# Mutating a nanobody against archaeal Rpo11

The target is the archaeal DNA-directed RNA polymerase subunit Rpo11.

Target sequence: MKVKVVENKTNELKVELDDSTICEALRKELWEDKALVQASYSRKHPIENPILLIQTEGKSAKKALQDAVARLEKKNDEFAKALKAAVK

Starting nanobody, numbered sequentially rather than by an antibody scheme: QVQLVESGGGLVQAGGSLRLSCAASGSISGALRSGWYRQAPGKQRELVAAITSAGGTLYADSVKGRFTISRDNAKNTVYLQMNSLKPGDTAVYYCNLVYYIRGDYEDYWGQGTQVTVSS

Structure prediction before any mutation:
Amino acid sequence: MKVKVVENKTNELKVELDDSTICEALRKELWEDKALVQASYSRKHPIENPILLIQTEGKSAKKALQDAVARLEKKNDEFAKALKAAVK
Amino acid sequence: QVQLVESGGGLVQAGGSLRLSCAASGSISGALRSGWYRQAPGKQRELVAAITSAGGTLYADSVKGRFTISRDNAKNTVYLQMNSLKPGDTAVYYCNLVYYIRGDYEDYWGQGTQVTVSS
Repeated sequence: MKVKVVENKTNELKVELDDSTICEALRKELWEDKALVQASYSRKHPIENPILLIQTEGKSAKKALQDAVARLEKKNDEFAKALKAAVK
Repeated sequence: QVQLVESGGGLVQAGGSLRLSCAASGSISGALRSGWYRQAPGKQRELVAAITSAGGTLYADSVKGRFTISRDNAKNTVYLQMNSLKPGDTAVYYCNLVYYIRGDYEDYWGQGTQVTVSS
């Protein structure tokens, strides 16, 4: 998985991701944060990587992305535990 | 303190439309974020639609293409236009506003309005 920072401002972050599924998961998770003003992604051509745009107020865009990643990690851990219990 | 009052809910046939309004007691122009949530009996409250100060929007997958969020800053009102309603849209709908003031996020909720979609 490659992450390329296209723009890095305190309240505006643009990152290029090589996985559209992760990009969509991050976008949805970012909207759970009260600080979020914008989370969207686009690509100019179907074969190009998506660019995730993150805009925030108060909390920095970097922090909001880090918090979104942390929440996704927690959800993944909880799923793994639930799956293990269910398929015993 | 901002108080929110939802209106426009009711009973409607499947395929019908409703427009929800959320009237705020204070200015919404300073709100970072405005949203509509819904909660059906026995389920968790879920985000339906949000619109931000930058004009960004989010819709739940289940309502995308059918619902439209908008706001009127002059009337201090947030709207949810609901078209092509389905029985699965039956829920109490809540309005939410989020402000960022002096380093703190302050959010306000209405008491909700019931939407019931019959088949």

Every structure and outcome here is a computational prediction, and none comes from an experiment.

## T52N+D107G

The starting nanobody is the first template, the best design so far. Its T52, in CDR2, rests against target W31 and V37 and hydrogen-bonds to the V37 backbone, while its D107, in CDR3, forms a salt bridge with target K34. The design comes out far behind in the prediction, with no reliable pose. Glycine cannot make the salt bridge, but either mutation could be responsible.

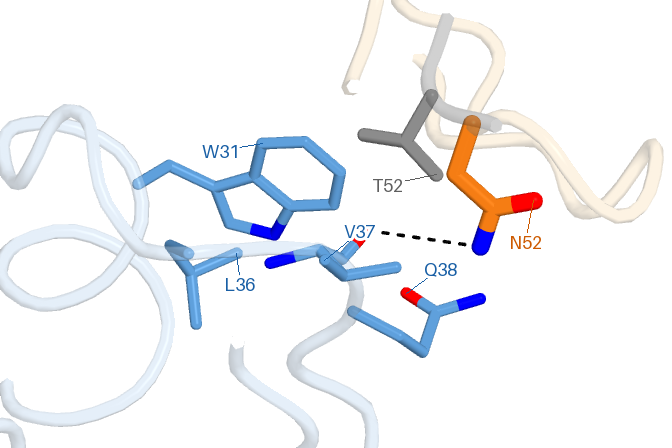
T52N beside target W31, L36, V37 and Q38, with the old side chain gray, the new one orange and the target blue. Only one of the repeated predictions is pictured each time, with dashes for its possible hydrogen bonds; the text follows the consensus of the predictions, so the two can differ.

## T52I

Binder T52, with its hydrogen bond to target V37, now changes alone. The prediction puts this design far behind and finds no trustworthy placement. Isoleucine keeps threonine's branching but adds bulk and lacks the hydroxyl, which may be needed to meet the target backbone.

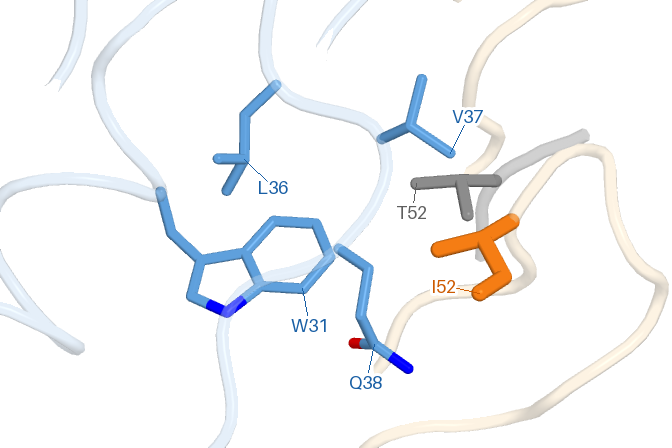
T52I near target W31, V37 and Q38.

## Y105I

In CDR3, Y105 lies against target K34 and A35 and hydrogen-bonds to the backbone of E57 and K59. Isoleucine falls far behind in the prediction, and its pose is uncertain. A shorter, nonpolar side chain probably cannot link these two target loops.

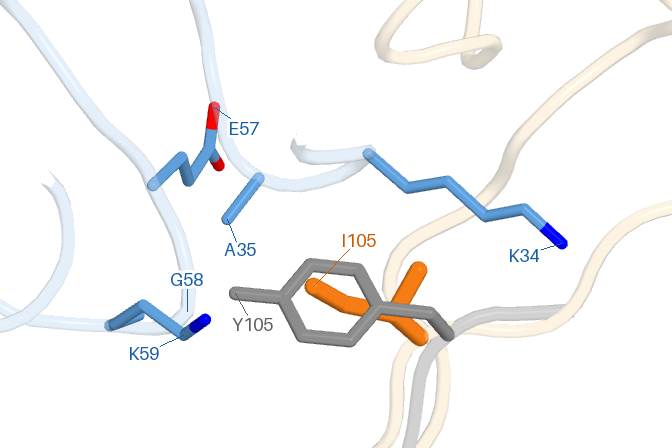
Y105I among target K34, A35, E57 and K59.

## L32V+S53R+L58I

Binder L32, in CDR1, touches target V37 and E57, which S53 in CDR2 only grazes. Binder L58, also in CDR2, leans on target W31. Together the mutations come out behind in the prediction. Without a dependable pose, the loss cannot be traced to any one of them.

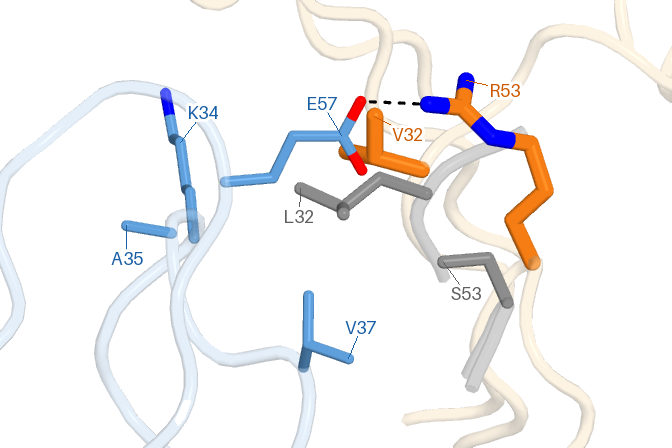
L32V and S53R near target V37 and E57.

## G30S+G56Y

Binder G30, in CDR1, has no lasting target contact, and G56, in CDR2, just brushes target W31, V37 and Q38. The prediction is about level, so the template stays. S30 still makes no steady contact, Y56 meets target Q38, and binder R33 gains a contact with target K34. Added contact evidently need not improve a design.

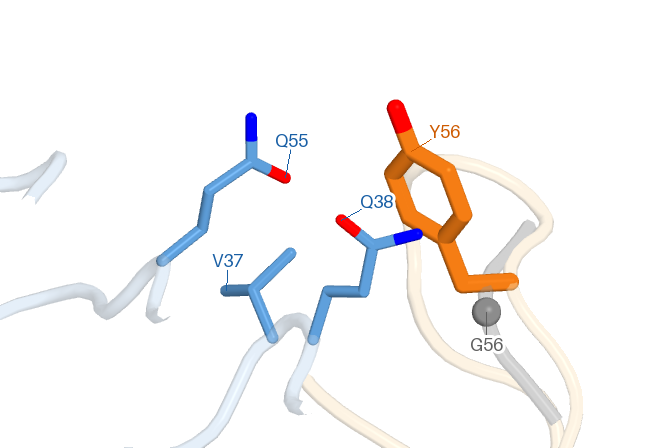
G56Y beside target V37, Q38 and Q55.

## A54N+Y105Q

Binder A54, in CDR2, sits against target V37, and Y105 spans the target's K34 and E57 loops. This pair lands far behind in the prediction, with no settled pose. Losing the aromatic ring may be enough, though a polar asparagine beside V37 could also contribute.

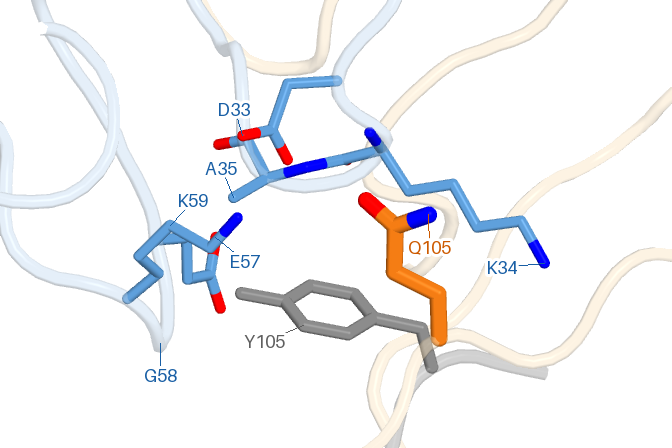
Y105Q laid onto the template's pose, near target K34, A35, E57 and K59.

## S53N+A54T+Y100H

Binder S53 lightly touches target V37 and E57, A54 contacts V37, and Y100, in CDR3, lies on target G58. In the prediction the design trails by a wide margin. No convincing pose emerges, so the contacts cannot say which mutation matters.

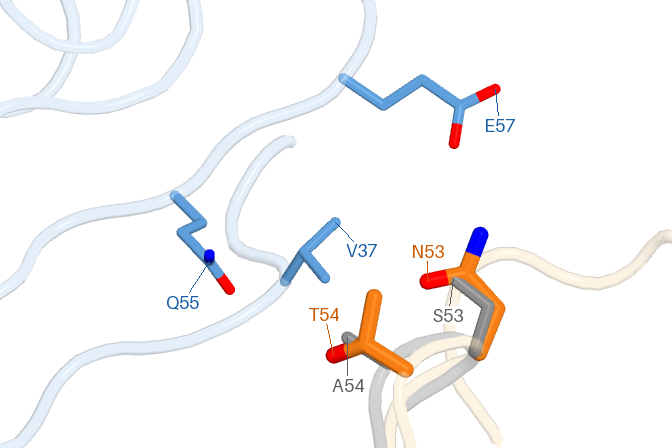
A54T and S53N laid onto the template's pose, beside target V37, Q55 and E57.

## Y105K

Lysine replaces the binder tyrosine that covers target K34 and A35 and bonds to the E57 and K59 backbone. It comes out far behind in the prediction and cannot be placed reliably. Lysine is long but has no flat ring, and its charge may sit poorly near the two target lysines.

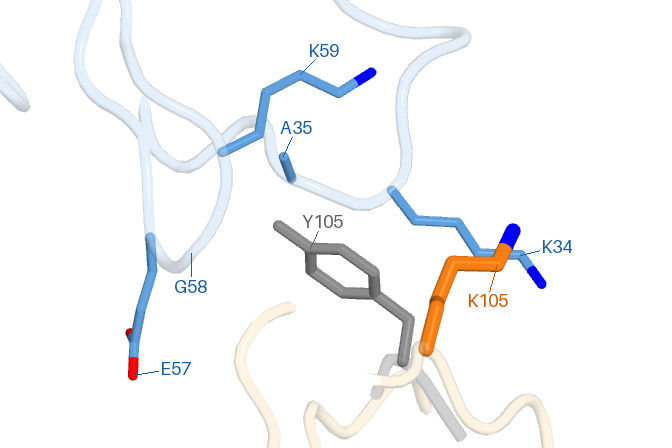
Y105K laid onto the template's pose, among target K34, A35, E57 and K59.

## R33H

In CDR1, R33 lies against target W31 and hydrogen-bonds to the backbone of W31 and D33. Histidine leaves the design far behind in the prediction, without a credible pose. It probably lacks the reach and the several hydrogen-bond donors that suit arginine to backbone carbonyls.

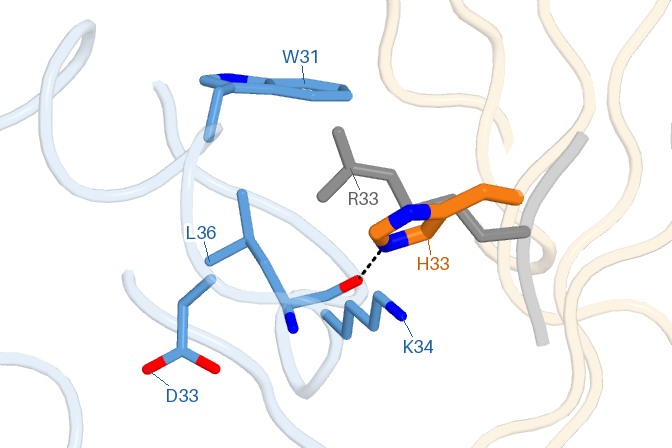
R33H beside target W31, D33 and K34.

## L32I+A54V+G56S

Binder L32 touches target V37 and E57, A54 touches V37, and G56 skims W31, V37 and Q38. The design comes out ahead in the prediction, and all three mutations enter the template. I32 keeps only the E57 contact, V54 stays on V37, and S56 meets W31 and Q38, hydrogen-bonding to the latter. Fuller nonpolar packing on V37 or the new bond could explain the gain, but neither is tested alone.

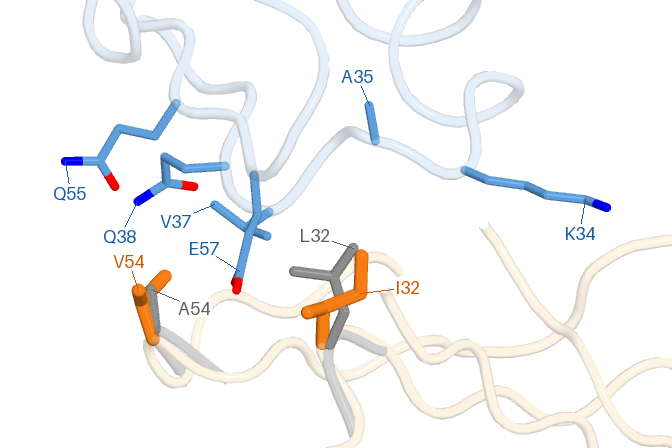
L32I and A54V near target V37, Q38 and E57.

## Y100Q

Binder Y100, which rests on target G58, changes by itself. The prediction drops this design far behind the new template, and the pose is unresolved. Glycine leaves the target backbone exposed, and a flat ring probably covers it better than a flexible amide.

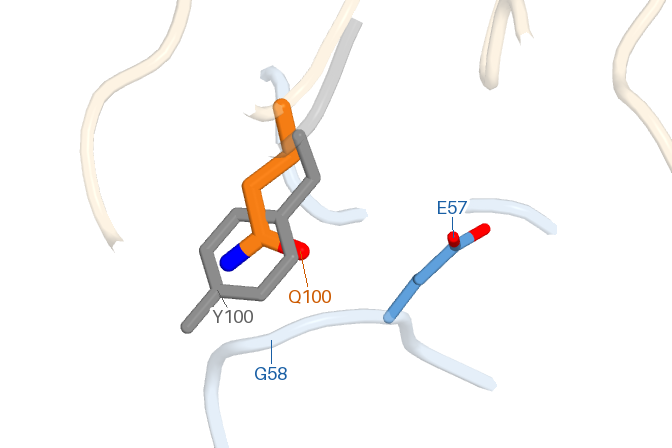
Y100Q beside target E57 and G58.

## R33I

Isoleucine replaces the binder arginine that touches target W31 and bonds to the W31 and D33 backbone. The result is far behind in the prediction, with no clear placement. This side chain cannot donate hydrogen bonds, suggesting that nonpolar contact with W31 is not enough here.

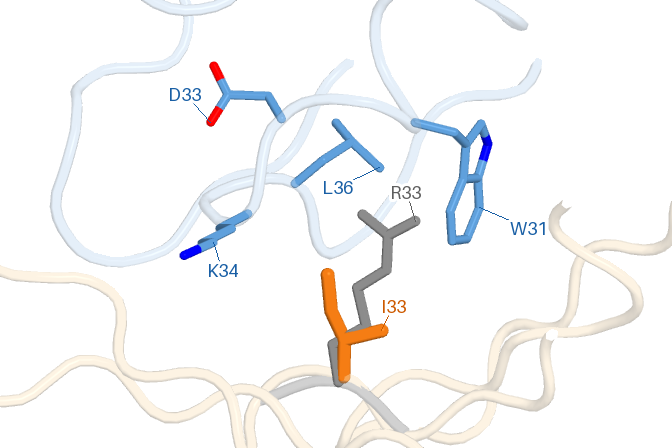
R33I laid onto the template's pose, near target W31, D33 and K34.

## T52S+S56G

Binder T52 contacts target W31 and V37 and bonds to the V37 backbone. S56, which returns to glycine, contacts target W31 and bonds to Q38. The pair moves ahead in the prediction and is carried forward.

S52 preserves threonine's contacts, G56 gives up the Q38 bond, and framework K64 gains a salt bridge with target E24, although binder D61 now lies near that same negative charge. The Q38 bond therefore seems dispensable. Smaller side chains may let CDR2 settle better, but the credit cannot be divided.

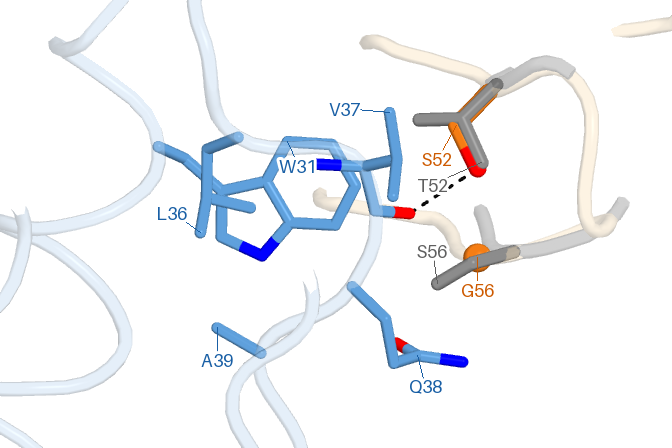
T52S and S56G near target W31, V37 and Q38.

## S53L+V54I+G56L

Binder V54 presses on target V37, S53 grazes it, and G56 brushes W31, V37 and Q38. These larger side chains come out far behind in the prediction, with no dependable pose. Their combined bulk may crowd the target strand, though tyrosine at binder position 56 is tolerated in an earlier design.

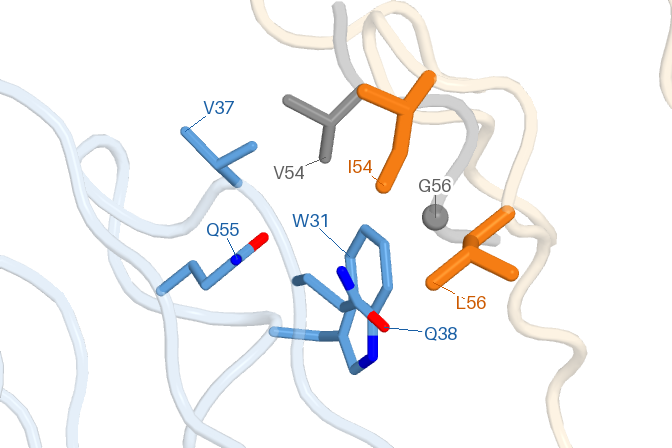
V54I and G56L beside target W31, V37 and Q38.

## L58M

Binder L58 leans on target W31, in a helix. Methionine comes out ahead in the prediction and joins the template. M58 keeps that contact, binder V98 in CDR3 now reaches target K34, and the salt bridge from binder K64 to target E24 disappears. The flexible, sulfur-containing chain may fit the tryptophan ring better than branched leucine does.

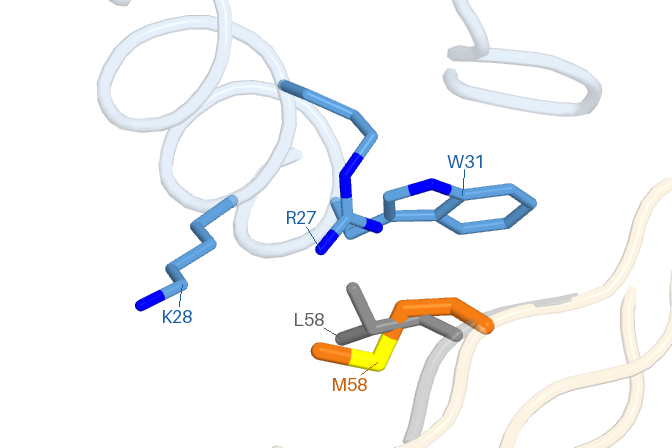
L58M near target R27, K28 and W31.

## S52V

Binder S52 touches target V37 and hydrogen-bonds to its backbone. With valine, the prediction places the design far behind. V52 contacts target W31 and V37 but makes no hydrogen bond, while binder A50 loses W31 and D107 gains packing against target K34. Valine is nearly threonine's shape, so this result, like T52I, points to the missing hydroxyl.

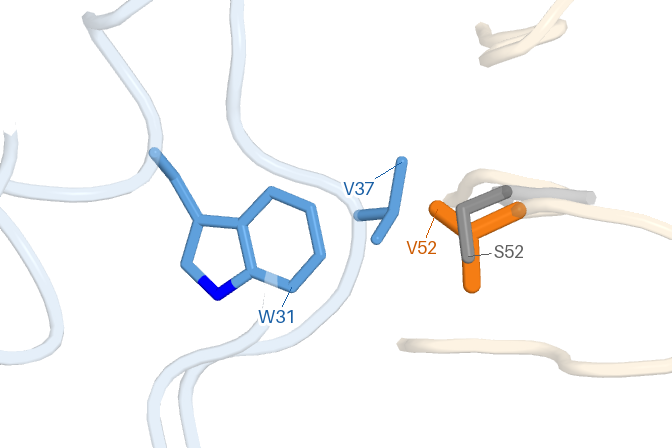
S52V beside target W31 and V37.

## Y105N

In this template, binder Y105 contacts target K34, A35 and E57 and bonds to the E57 and K59 backbone. Asparagine finishes behind in the prediction. N105 retains K34, A35 and the E57 bond but loses the packing on E57 and the K59 bond, while binder I32 picks up target V37. The small amide seems to do only part of tyrosine's job.

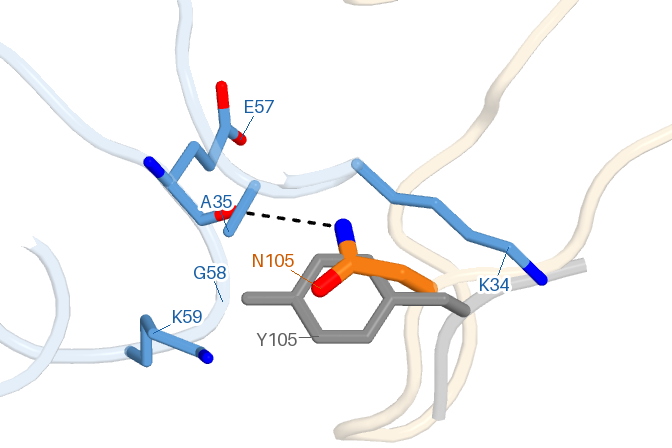
Y105N among target K34, A35, E57 and K59.

## I32L+S52T+Y100R

Binder I32 touches target E57, S52 bonds to the V37 backbone, and Y100 now covers E57 and G58. The first two mutations restore starting residues. The design comes out behind in the prediction.

L32 regains target V37, and T52 keeps its bond and adds W31. R100 touches only G58, forming no salt bridge with E57, and binder V98 loses target K34. Removing the ring is a plausible cause, but the reversions may share the cost.

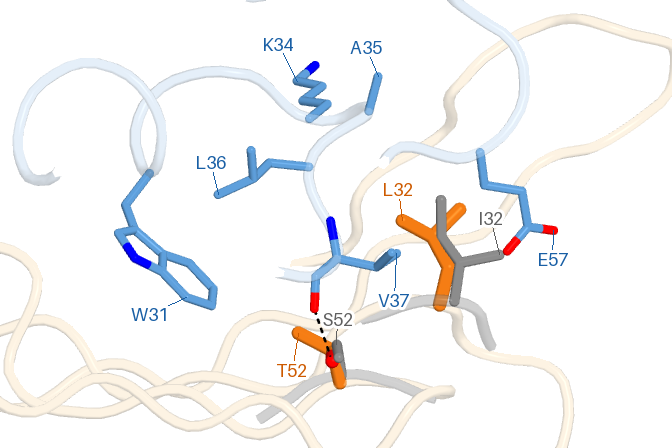
I32L and S52T near target W31, V37 and E57.

## I32S+R33V

Binder I32 contacts target E57, and R33 holds the W31 and D33 backbone while lying against W31. The prediction leaves this pair far behind, with no reliable pose. Losing arginine's hydrogen bonds would fit the earlier R33 results, though I32S may add to the loss.

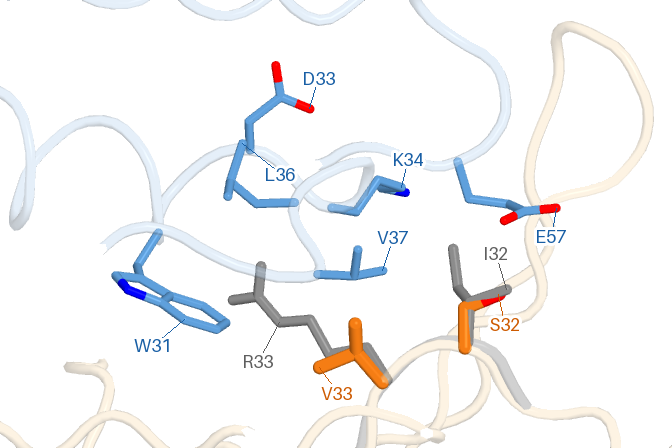
R33V and I32S laid onto the template's pose, near target W31, D33, V37 and E57.

## What Rpo11 wants from a binder

The best design carries L32I+T52S+A54V+L58M. It comes out far ahead of the start in the prediction, and its modelled interface is moderately confident.

Final sequence: QVQLVESGGGLVQAGGSLRLSCAASGSISGAIRSGWYRQAPGKQRELVAAISSVGGTMYADSVKGRFTISRDNAKNTVYLQMNSLKPGDTAVYYCNLVYYIRGDYEDYWGQGTQVTVSS

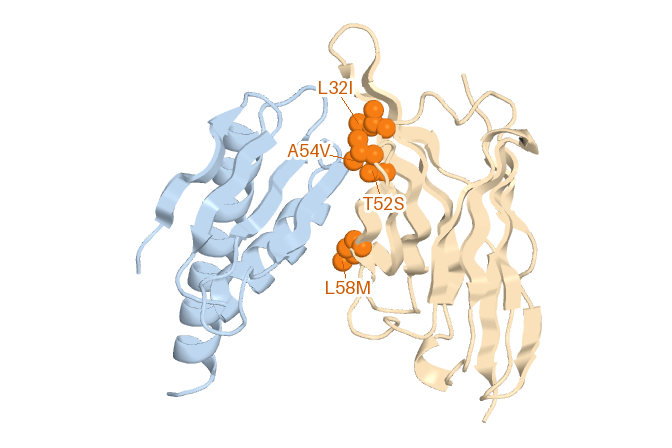
The final complex, with the target pale blue, the binder pale orange and the side chains that differ from the start as orange spheres.

The predictions favor three kinds of side chain that hydrogen-bond to the target backbone: arginine at binder position 33 for target W31 and D33, a small hydroxyl-bearing residue at 52 for V37, and tyrosine at 105 for E57 and K59. They also favor tyrosine at binder position 100, lying over target E57 and G58.

Around these, the preferred packing is nonpolar and moderate in size. Binder L47, A50 and M58 surround target W31, with methionine preferred to leucine at 58. Binder V54 on target V37 and I32 on E57 belong to the best design, though their separate contributions are unknown. Salt bridges from binder D107 to target K34 and from D61 to K28 persist but are never tested alone, and D61 remains near the like charge of target E24.

The predictions argue against replacing binder R33 or either tyrosine, removing the hydroxyl at 52, or enlarging 53, 54 and 56 together. Extra contacts count for little when a backbone hydrogen bond is lost.